# Side-chain requirements along an exposed strand of ribosomal protein uL6

An exposed β-strand edge poses a particular chemical problem: a binder must satisfy its backbone hydrogen bonds while fitting side chains to the hydrophobic and charged groups alongside. The target here was large ribosomal subunit protein uL6 from Alphaproteobacteria, and the starting design was a 64-residue minibinder.

Target sequence: MSRIGKNPVALPSGVTAEIGADAFSAKGKLGQLFVPLHDEVDVAIEDNLVKVTPKTETKRARAMWGTMRARVQNAVTGVSEGFTINLEINGVGYRAAVEGKNLVLSLGFSHPVNYPIPEGITMKCEKPTSVSIHGADKQKVGQIAAEIRAFRPPEPFKGKGVKYESETILRKEGKKK

Starting binder sequence: QHHPPEYQLVISLRFGRRLVVAVFTIRTEEERRREVREALLEVMRRYGVSEAEIEVRERVRRLN

A model of the two together, with the target as the first chain:
């Protein structure tokens, strides 16, 4: 049947959660995040558990429940542990470094790409060919990673460019000799 | 050589139409009192409410 009430979100140590008029919020060592409330979904906190339930048994309410529960989980995880995306840079002369408040990338353009590091985001380059992006807001971390990858996406055949660490670059069958 | 007991402290602060819940791992009564006092003061400062307007509930559960 449904996941209604079966999978509450646990609040870990160091997290403060609030149910206000318009939003659920979580605060932890990595910051504070807000999740807007929806009229068809109830959010309640019992002890250290955040329960998200649909107000009705309609298919729409159950879909909104799943979305809301995921957002609450991501907020709680984000402010306590954070989210990290790792990027790899492939190609001769392609590299990245953190310089002051910017991520500076050399990706074969006539000029370096200068990406300002957004507030609440930490970036590290353990190697000139790797970029680690960390923050509390899962959606923001993902958006930033996608923007950086978009400067030079991987080539279909040689894989030169910026890719997610977990990404596999597939070669097309029938490539011309 | 012995690992002292740890407890989960859950502090619930209700005022007006709001509920604030803070969770901690504690080992001593002093830690419990400190976290409760700090949570209460934070709510008072952040929302401009007096202590009399806040219903405080504590739950303590042993973890090990």

Nothing was measured in the laboratory; all structures and effects on binding were computed.

Initially, the binder's second strand paired with the target's backbone between S13 and I19. Binder R18 formed a salt bridge with target E18, and binder V10 lay against target D47 and N48. Each mutant was built on the best design so far, called the template. All mutated positions belong to the binder.

## R to Y at position 17, V to Y at 21, V to H at 23, R to S at 61

On the pairing strand, V21 packed against target L11 and I45, and V23 against target L11, P12, S13 and N48. Loop residue R17 grazed target I19, and third-strand R61 grazed target N48. For these four mutations, the model expected binding to fall sharply. No reliable pose emerged. Rings in place of the valines may have crowded the paired strands, although no mutation was isolated.

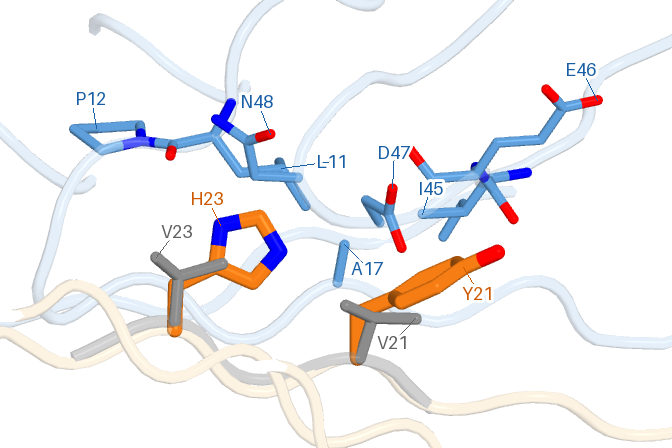
V to H at 23 and V to Y at 21, overlaid on the template's pose near target L11, P12 and I45, with old side chains gray, new ones orange and target residues blue. These views use one predicted model apiece and draw its polar contacts as dashes; the text counts only contacts that most of the models share.

## A to G at position 22, A to L at 39

A22, on the pairing strand, rested against target T16, while A39, in the helix, had no persistent target contact. As a result of the two mutations, predicted affinity increased, and this mutant became the template. G22 lightly touched target V15 and T16, and L39 just reached T16. Binder V21 lost its packing on target L11, as did binder Y47 on target E18. Leucine may have filled space opened by the glycine, but the contacts did not explain the gain.

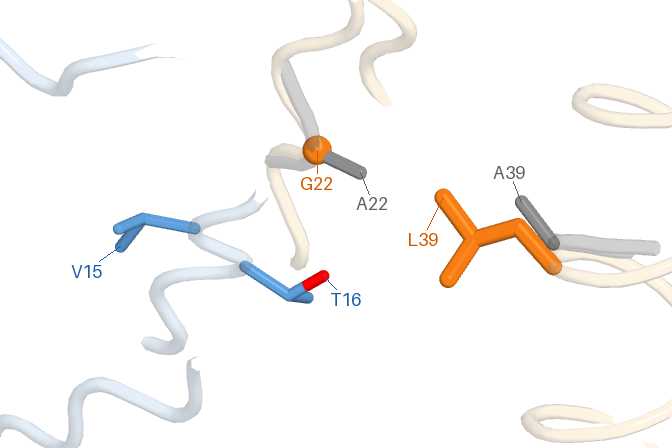
A to G at 22 and A to L at 39, beside target V15 and T16.

## V to T at position 20, F to L at 24, R to E at 46, Y to I at 47

Three of these residues met target E18: strand residue V20 by packing, helix residue R46 by a salt bridge and its neighbor Y47 by a hydrogen bond. F24, on the strand, brushed target S13 and G14. For this mutant, computed affinity declined steeply, and the template was retained. The complex could not be modelled with confidence. Placing a negative charge near target E18 while removing a hydrogen-bond donor plausibly contributed.

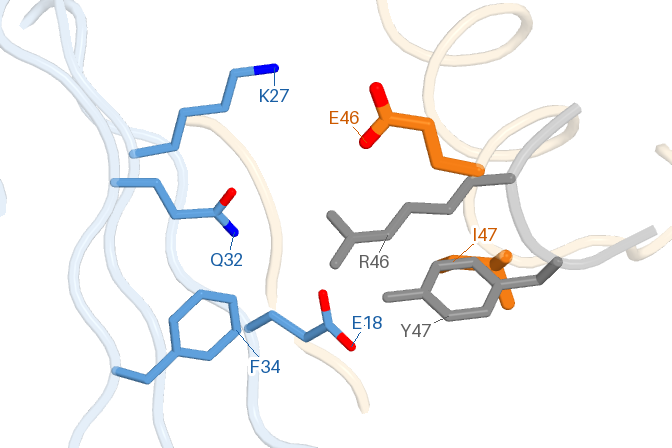
R to E at 46 and Y to I at 47, overlaid on the template's pose near target E18 and K27.

## L to N at position 39

Helix residue L39 made only marginal contact with target T16. Introducing asparagine was predicted to leave binding about intact, and the template kept leucine. N39 had no lasting target contact, suggesting that the leucine's touch on T16 contributed little.

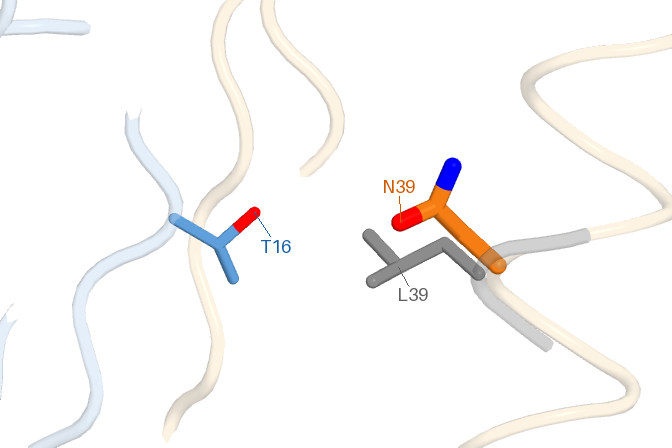
L to N at 39, beside target T16.

## I to V at position 11

I11 lay in the first strand without consistently touching the target. For the change to valine, the model expected binding to rise, and V11 was carried forward. It made no regular target contact either, so the interface offered no explanation. The smaller side chain, still β-branched and well suited to a strand, may have fitted the binder's own fold better.

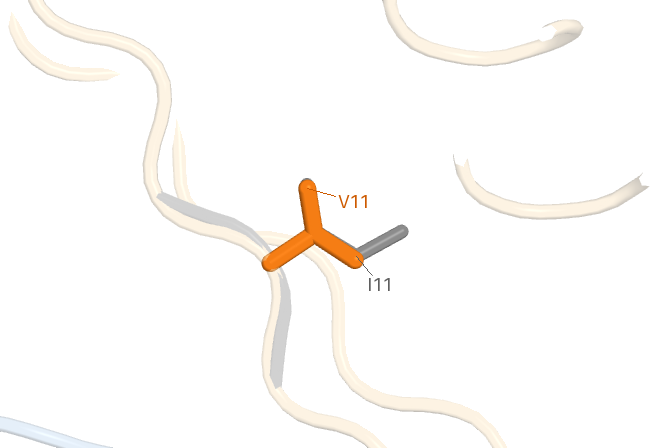
I to V at 11, with no target residue close enough to show.

## Q to Y at position 8, V to N at 23

First-strand Q8 skimmed target N48. V23 packed against target L11, P12 and S13, while its backbone bonded to target G14 and V15. As a result of these mutations, predicted affinity dropped markedly, and both were discarded. The pose was uncertain. Asparagine is polar and less suited to strands than valine, which may have mattered, though tyrosine could have shared responsibility.

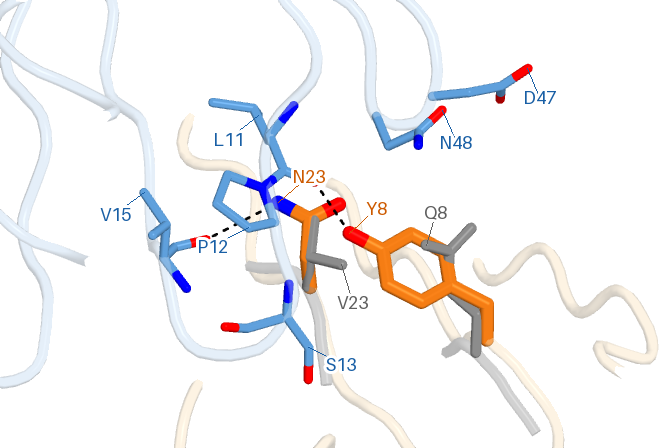
V to N at 23 and Q to Y at 8, near target L11, P12, S13 and N48.

## V to F at position 23

Here V23, which sat against target L11, P12 and S13, was changed alone. For the phenylalanine mutant, computed affinity declined greatly, so valine stayed. No dependable pose was found. Hydrophobicity was evidently insufficient: the site probably required valine's compact shape for the backbones to pair.

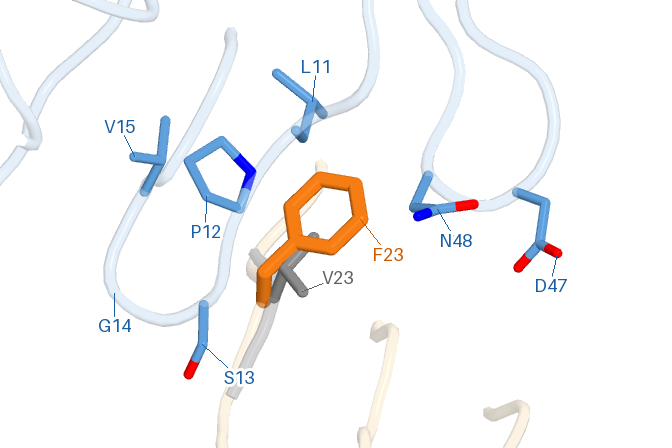
V to F at 23, overlaid on the template's pose near target L11, P12 and S13.

## Q to E at position 8, L to M at 19, L to F at 39, R to E at 46

L19, on the pairing strand, bonded through its backbone to target I19 and packed against target I45. R46 formed a salt bridge with target E18 but also lay near the like charge of target K27. Q8 and L39 grazed target N48 and T16, respectively. Introducing the four mutations was predicted to lower binding substantially, and none was kept. The model could not place the binder reliably. The added glutamates may have been repelled by target E18 and D47, but their effects could not be separated from the others.

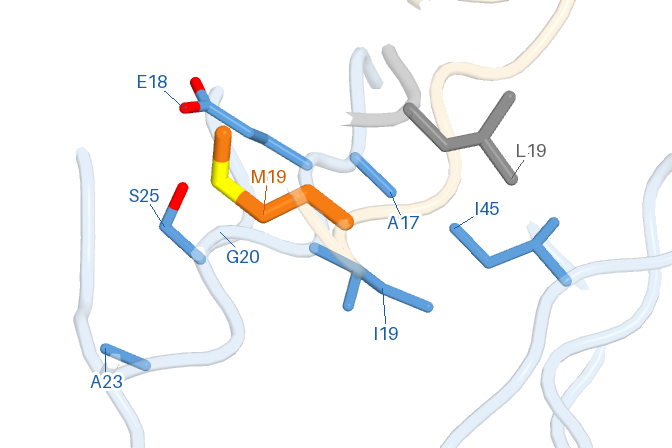
L to M at 19, overlaid on the template's pose near target I19 and I45.

## L to Y at position 19, F to N at 24

L19 contacted target I19 and I45, while F24, farther along the strand, brushed target S13. For this pair, the model expected binding to fall, and the template stood. Y19 preserved the leucine's contacts and added a hydrogen bond to the backbone of target I45; N24 lightly touched target S13 and G14. Binder Q8 gained packing on target N48, but binder V23 lost it on target S13. The new bond may not have offset a poorer fit around positions 23 and 24.

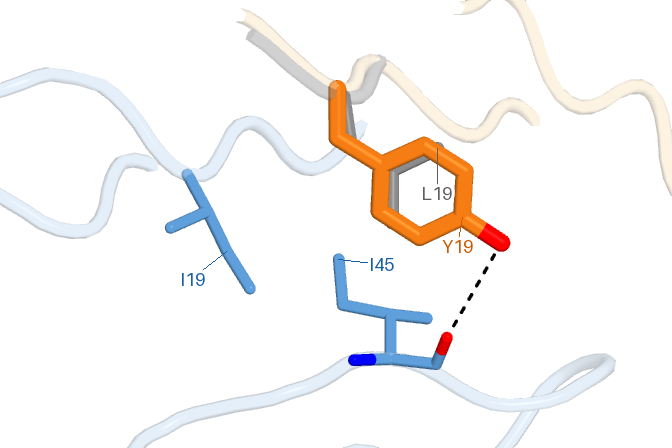
L to Y at 19, beside target I19 and I45.

## Q to F at position 8, R to K at 17, R to K at 18, Y to L at 47

Strand residue R18 formed a salt bridge with target E18, against which Y47 also packed and hydrogen-bonded. Q8 and R17 made slight contact with target N48 and I19, respectively. As a result of these mutations, modelled affinity decreased steeply, leaving the template unchanged. No trustworthy pose resulted. The lysines conserved charge, so the loss of arginine's geometry or of the tyrosine hydroxyl may have mattered, as may the new ring at 8.

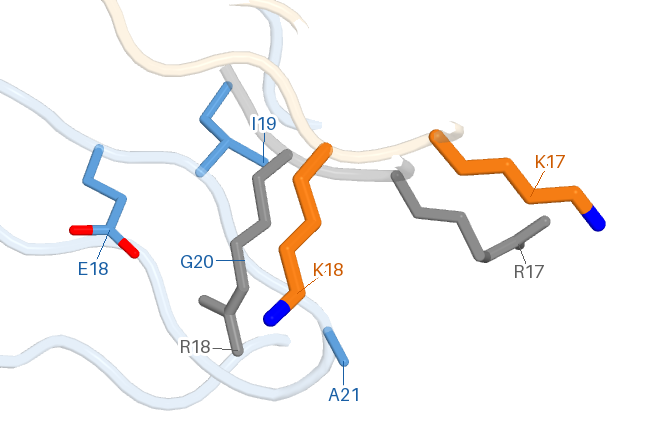
R to K at 17 and 18, overlaid on the template's pose near target E18, I19 and G20.

## H to P at position 3, F to Y at 24, R to K at 46, A to S at 52

Loop residues H3 and A52 had no sustained target contact, and F24 grazed target S13. R46 paired with target E18 while lying close to target K27. For this mutant, predicted affinity improved, and all four mutations entered the template. K46 kept the salt bridge without the close approach to K27, and Y24 lightly touched target S13 and T16. P3 and S52 remained out of contact. Reduced repulsion was a possible reason, but no single mutation could be credited.

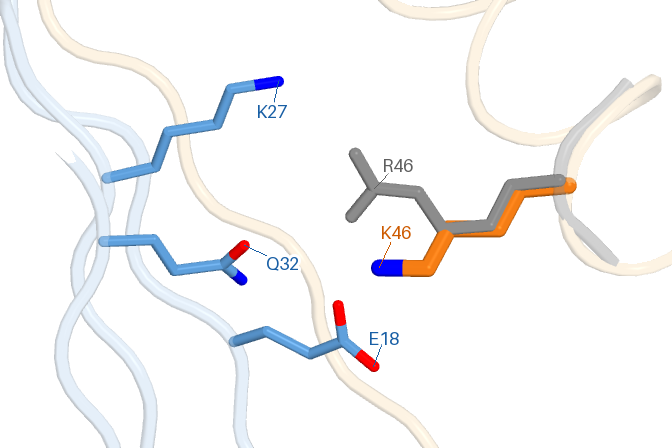
R to K at 46, near target E18, K27 and Q32.

## L to F at position 19, V to S at 21, Y to W at 47, R to A at 59

L19 and V21 both packed against target I45, and their backbones bonded to target I19 and A17, respectively. Y47 engaged target E18, and third-strand R59 brushed target D47. Introducing these mutations was predicted to weaken binding greatly, and they were dropped. F19 retained the leucine's contacts. S21 stayed paired and bonded to the backbone of target D47, but no longer packed on I45. W47 kept only the hydrogen bond to E18, A59 lost contact, and binder R18 lost its salt bridge. Backbone pairing apparently could not compensate for the weakened side-chain contacts.

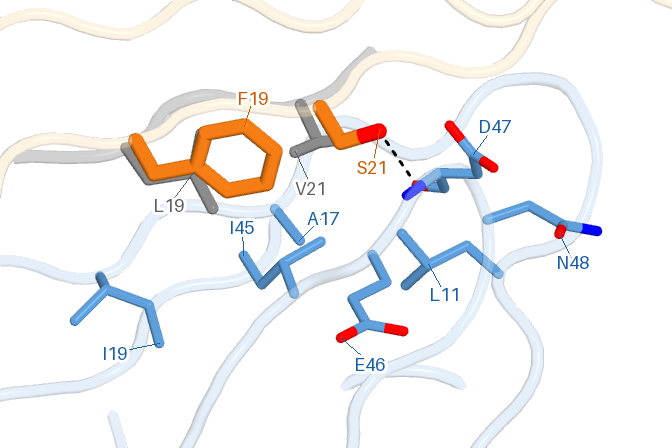
V to S at 21 and L to F at 19, near target A17, I19, I45 and D47.

## R to W at position 17

R17, in the loop before the pairing strand, only skimmed target I19. For tryptophan here, the model expected binding to fall sharply, so arginine was retained. W17 packed against target G20 and A21, while binder Y47 lost its packing on target E18. The ring may have shifted the binder, or arginine may have served the loop or the overall charge in ways the contacts did not reveal.

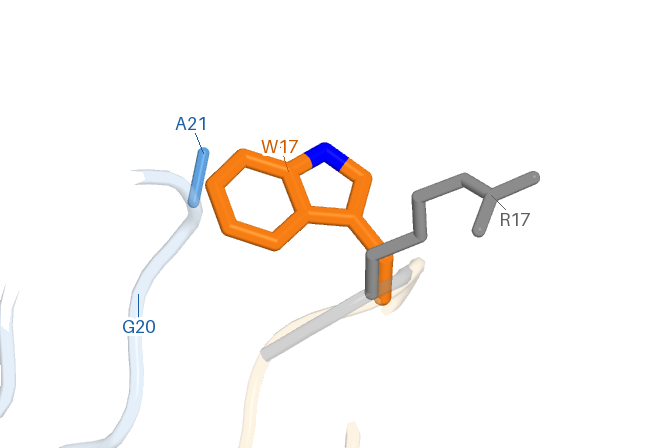
R to W at 17, beside target G20 and A21.

## P to H at position 3, G to A at 22, Y to F at 24, K to R at 46

These mutations restored four starting residues. P3 had no target contact, G22 grazed target V15 and T16, Y24 grazed target S13 and T16, and K46 formed a salt bridge with target E18. As a result of the reversions, predicted affinity held about level, and the template was kept. A22 packed against target T16 and binder V21 regained target L11. However, R46 only brushed E18, and binder Y47 no longer packed on it. F24 still grazed S13, and H3 made no contact. Gains and losses may have cancelled, and none of the four replaced residues appeared indispensable.

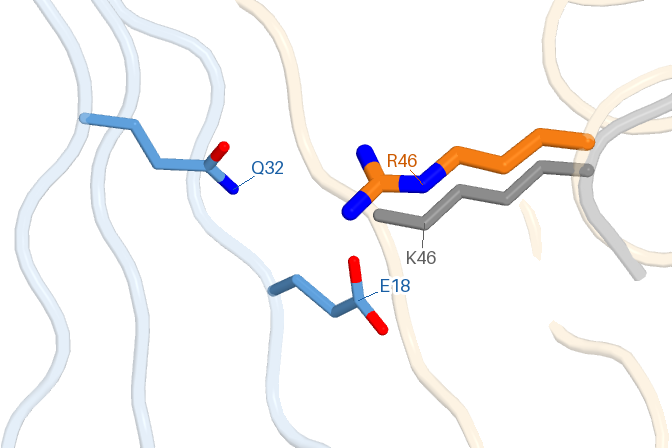
K to R at 46, near target E18 and Q32.

## R to E at position 57, E to V at 58

R57 and E58 lay in the third strand, with no persistent target contact. For this double mutant, computed affinity held roughly steady, and it was not adopted. Neither new residue engaged the target, which probably explained why even a charge reversal was tolerated.

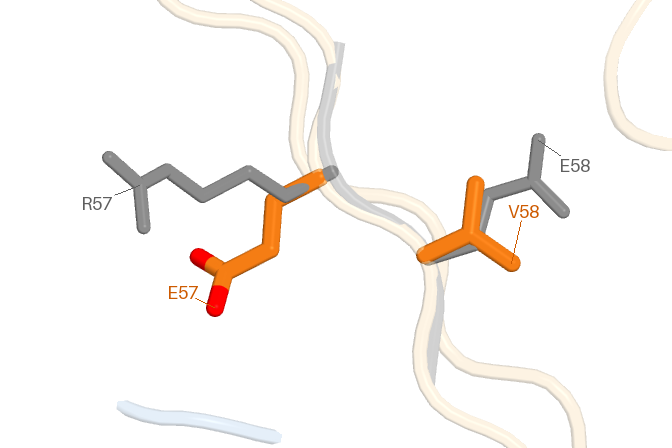
R to E at 57 and E to V at 58, with no target residue within drawing range.

## R to P at position 18, V to F at 21, K to L at 46, R to Y at 61

R18 and K46 formed salt bridges with target E18, and R61 formed one with target D47. R18 also rested against target G20, and V21 against target I45. Introducing these mutations was predicted to lower binding severely, and the template remained. The binder had no well-defined pose. Removing three salt bridges was a likely contributor, although proline could also have distorted the strand and phenylalanine crowded I45.

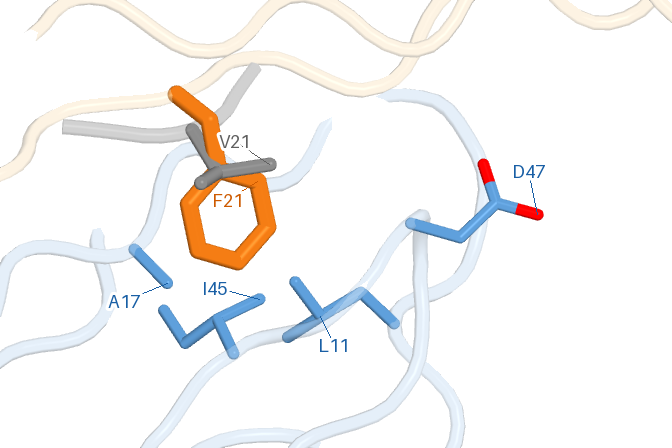
V to F at 21, overlaid on the template's pose near target L11, A17 and I45.

## V to S at position 23, T to Y at 25

V23 packed against target L11, P12 and S13. Farther along the strand, T25 made two hydrogen bonds to target S13, one through the backbone. For these mutations, the model expected a large fall in binding, and neither was kept. S23 stayed paired with target G14 and V15, and packed and hydrogen-bonded with L11, but lost P12 and S13. Y25 kept the backbone bond and traded the other for packing, while binder V21 regained target L11. The losses suggested that this end depended on closely fitting side chains.

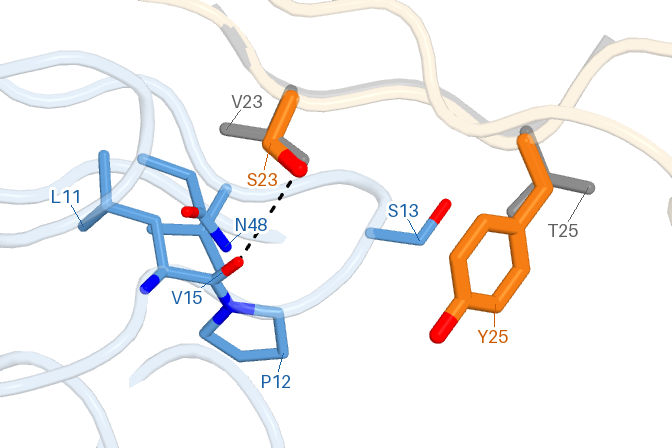
V to S at 23 and T to Y at 25, near target L11, P12 and S13.

## Q to N at position 8, V to I at 23, Y to F at 47, R to M at 61

Q8 grazed target N48, V23 lay against target L11, P12 and S13, Y47 hydrogen-bonded to target E18, and R61 paired with target D47. As a result of these mutations, predicted affinity decreased sharply, and the template was retained. No credible pose was obtained. Although sizes changed little, the mutant lacked a hydroxyl and a positive charge that had served the target's acids, and isoleucine may have been too large at 23.

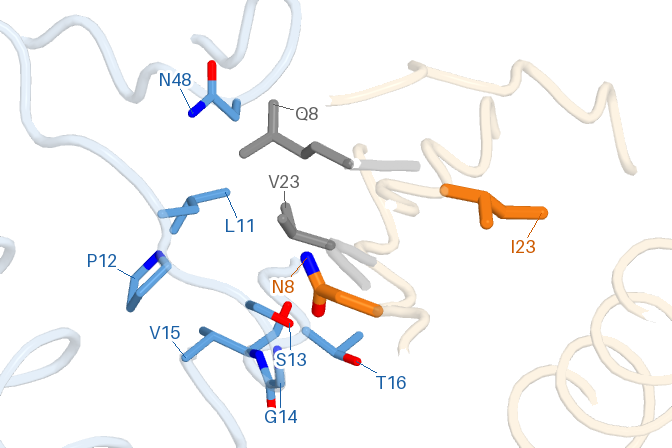
V to I at 23 and Q to N at 8, overlaid on the template's pose near target L11, P12, S13 and N48.

## What the predictions favored at this site

The best design carried H to P at position 3, I to V at 11, A to G at 22, F to Y at 24, A to L at 39, R to K at 46 and A to S at 52. Its predicted binding was far better than that of the starting design, and its interface was modelled with confidence.

Final binder sequence: QHPPPEYQLVVSLRFGRRLVVGVYTIRTEEERRREVRELLLEVMRKYGVSESEIEVRERVRRLN

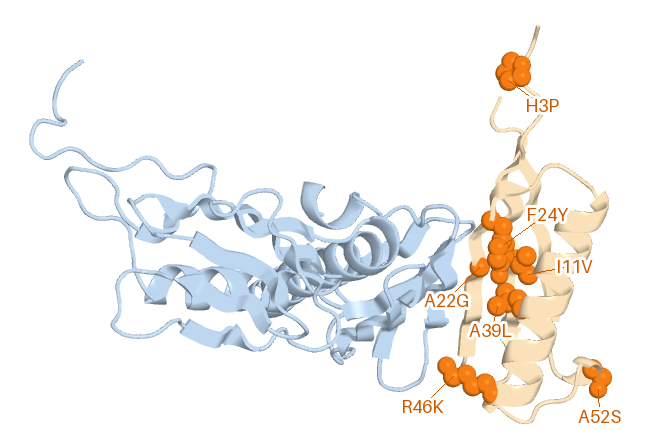
The final complex, with the target pale blue, the binder pale orange and side chains that differ from the start as orange spheres.

The predictions favored a strand paired with the target's backbone through binder L19, V21, V23 and T25. Aliphatic side chains at 19 and 21 covered target I45, valine at 23 fitted target L11, P12 and S13, and threonine at 25 hydrogen-bonded to S13. Binder V10 added packing against target D47 and N48.

Around that strand, the predictions favored complementary polar groups. Target E18 was met by positive charges at binder positions 18 and 46, the hydroxyl of binder Y47 and packing from binder V20. Binder R61 paired with target D47, and binder E42 with target K27. The gains came at the margins or away from the interface, and only valine at 11 was isolated as beneficial.

The clearest changes to avoid were phenylalanine at 23 and tryptophan at 17, each predicted to be strongly harmful alone. Every other replacement at 21, 23 or 47, and glutamate at 46, also accompanied large predicted losses, though always alongside other mutations.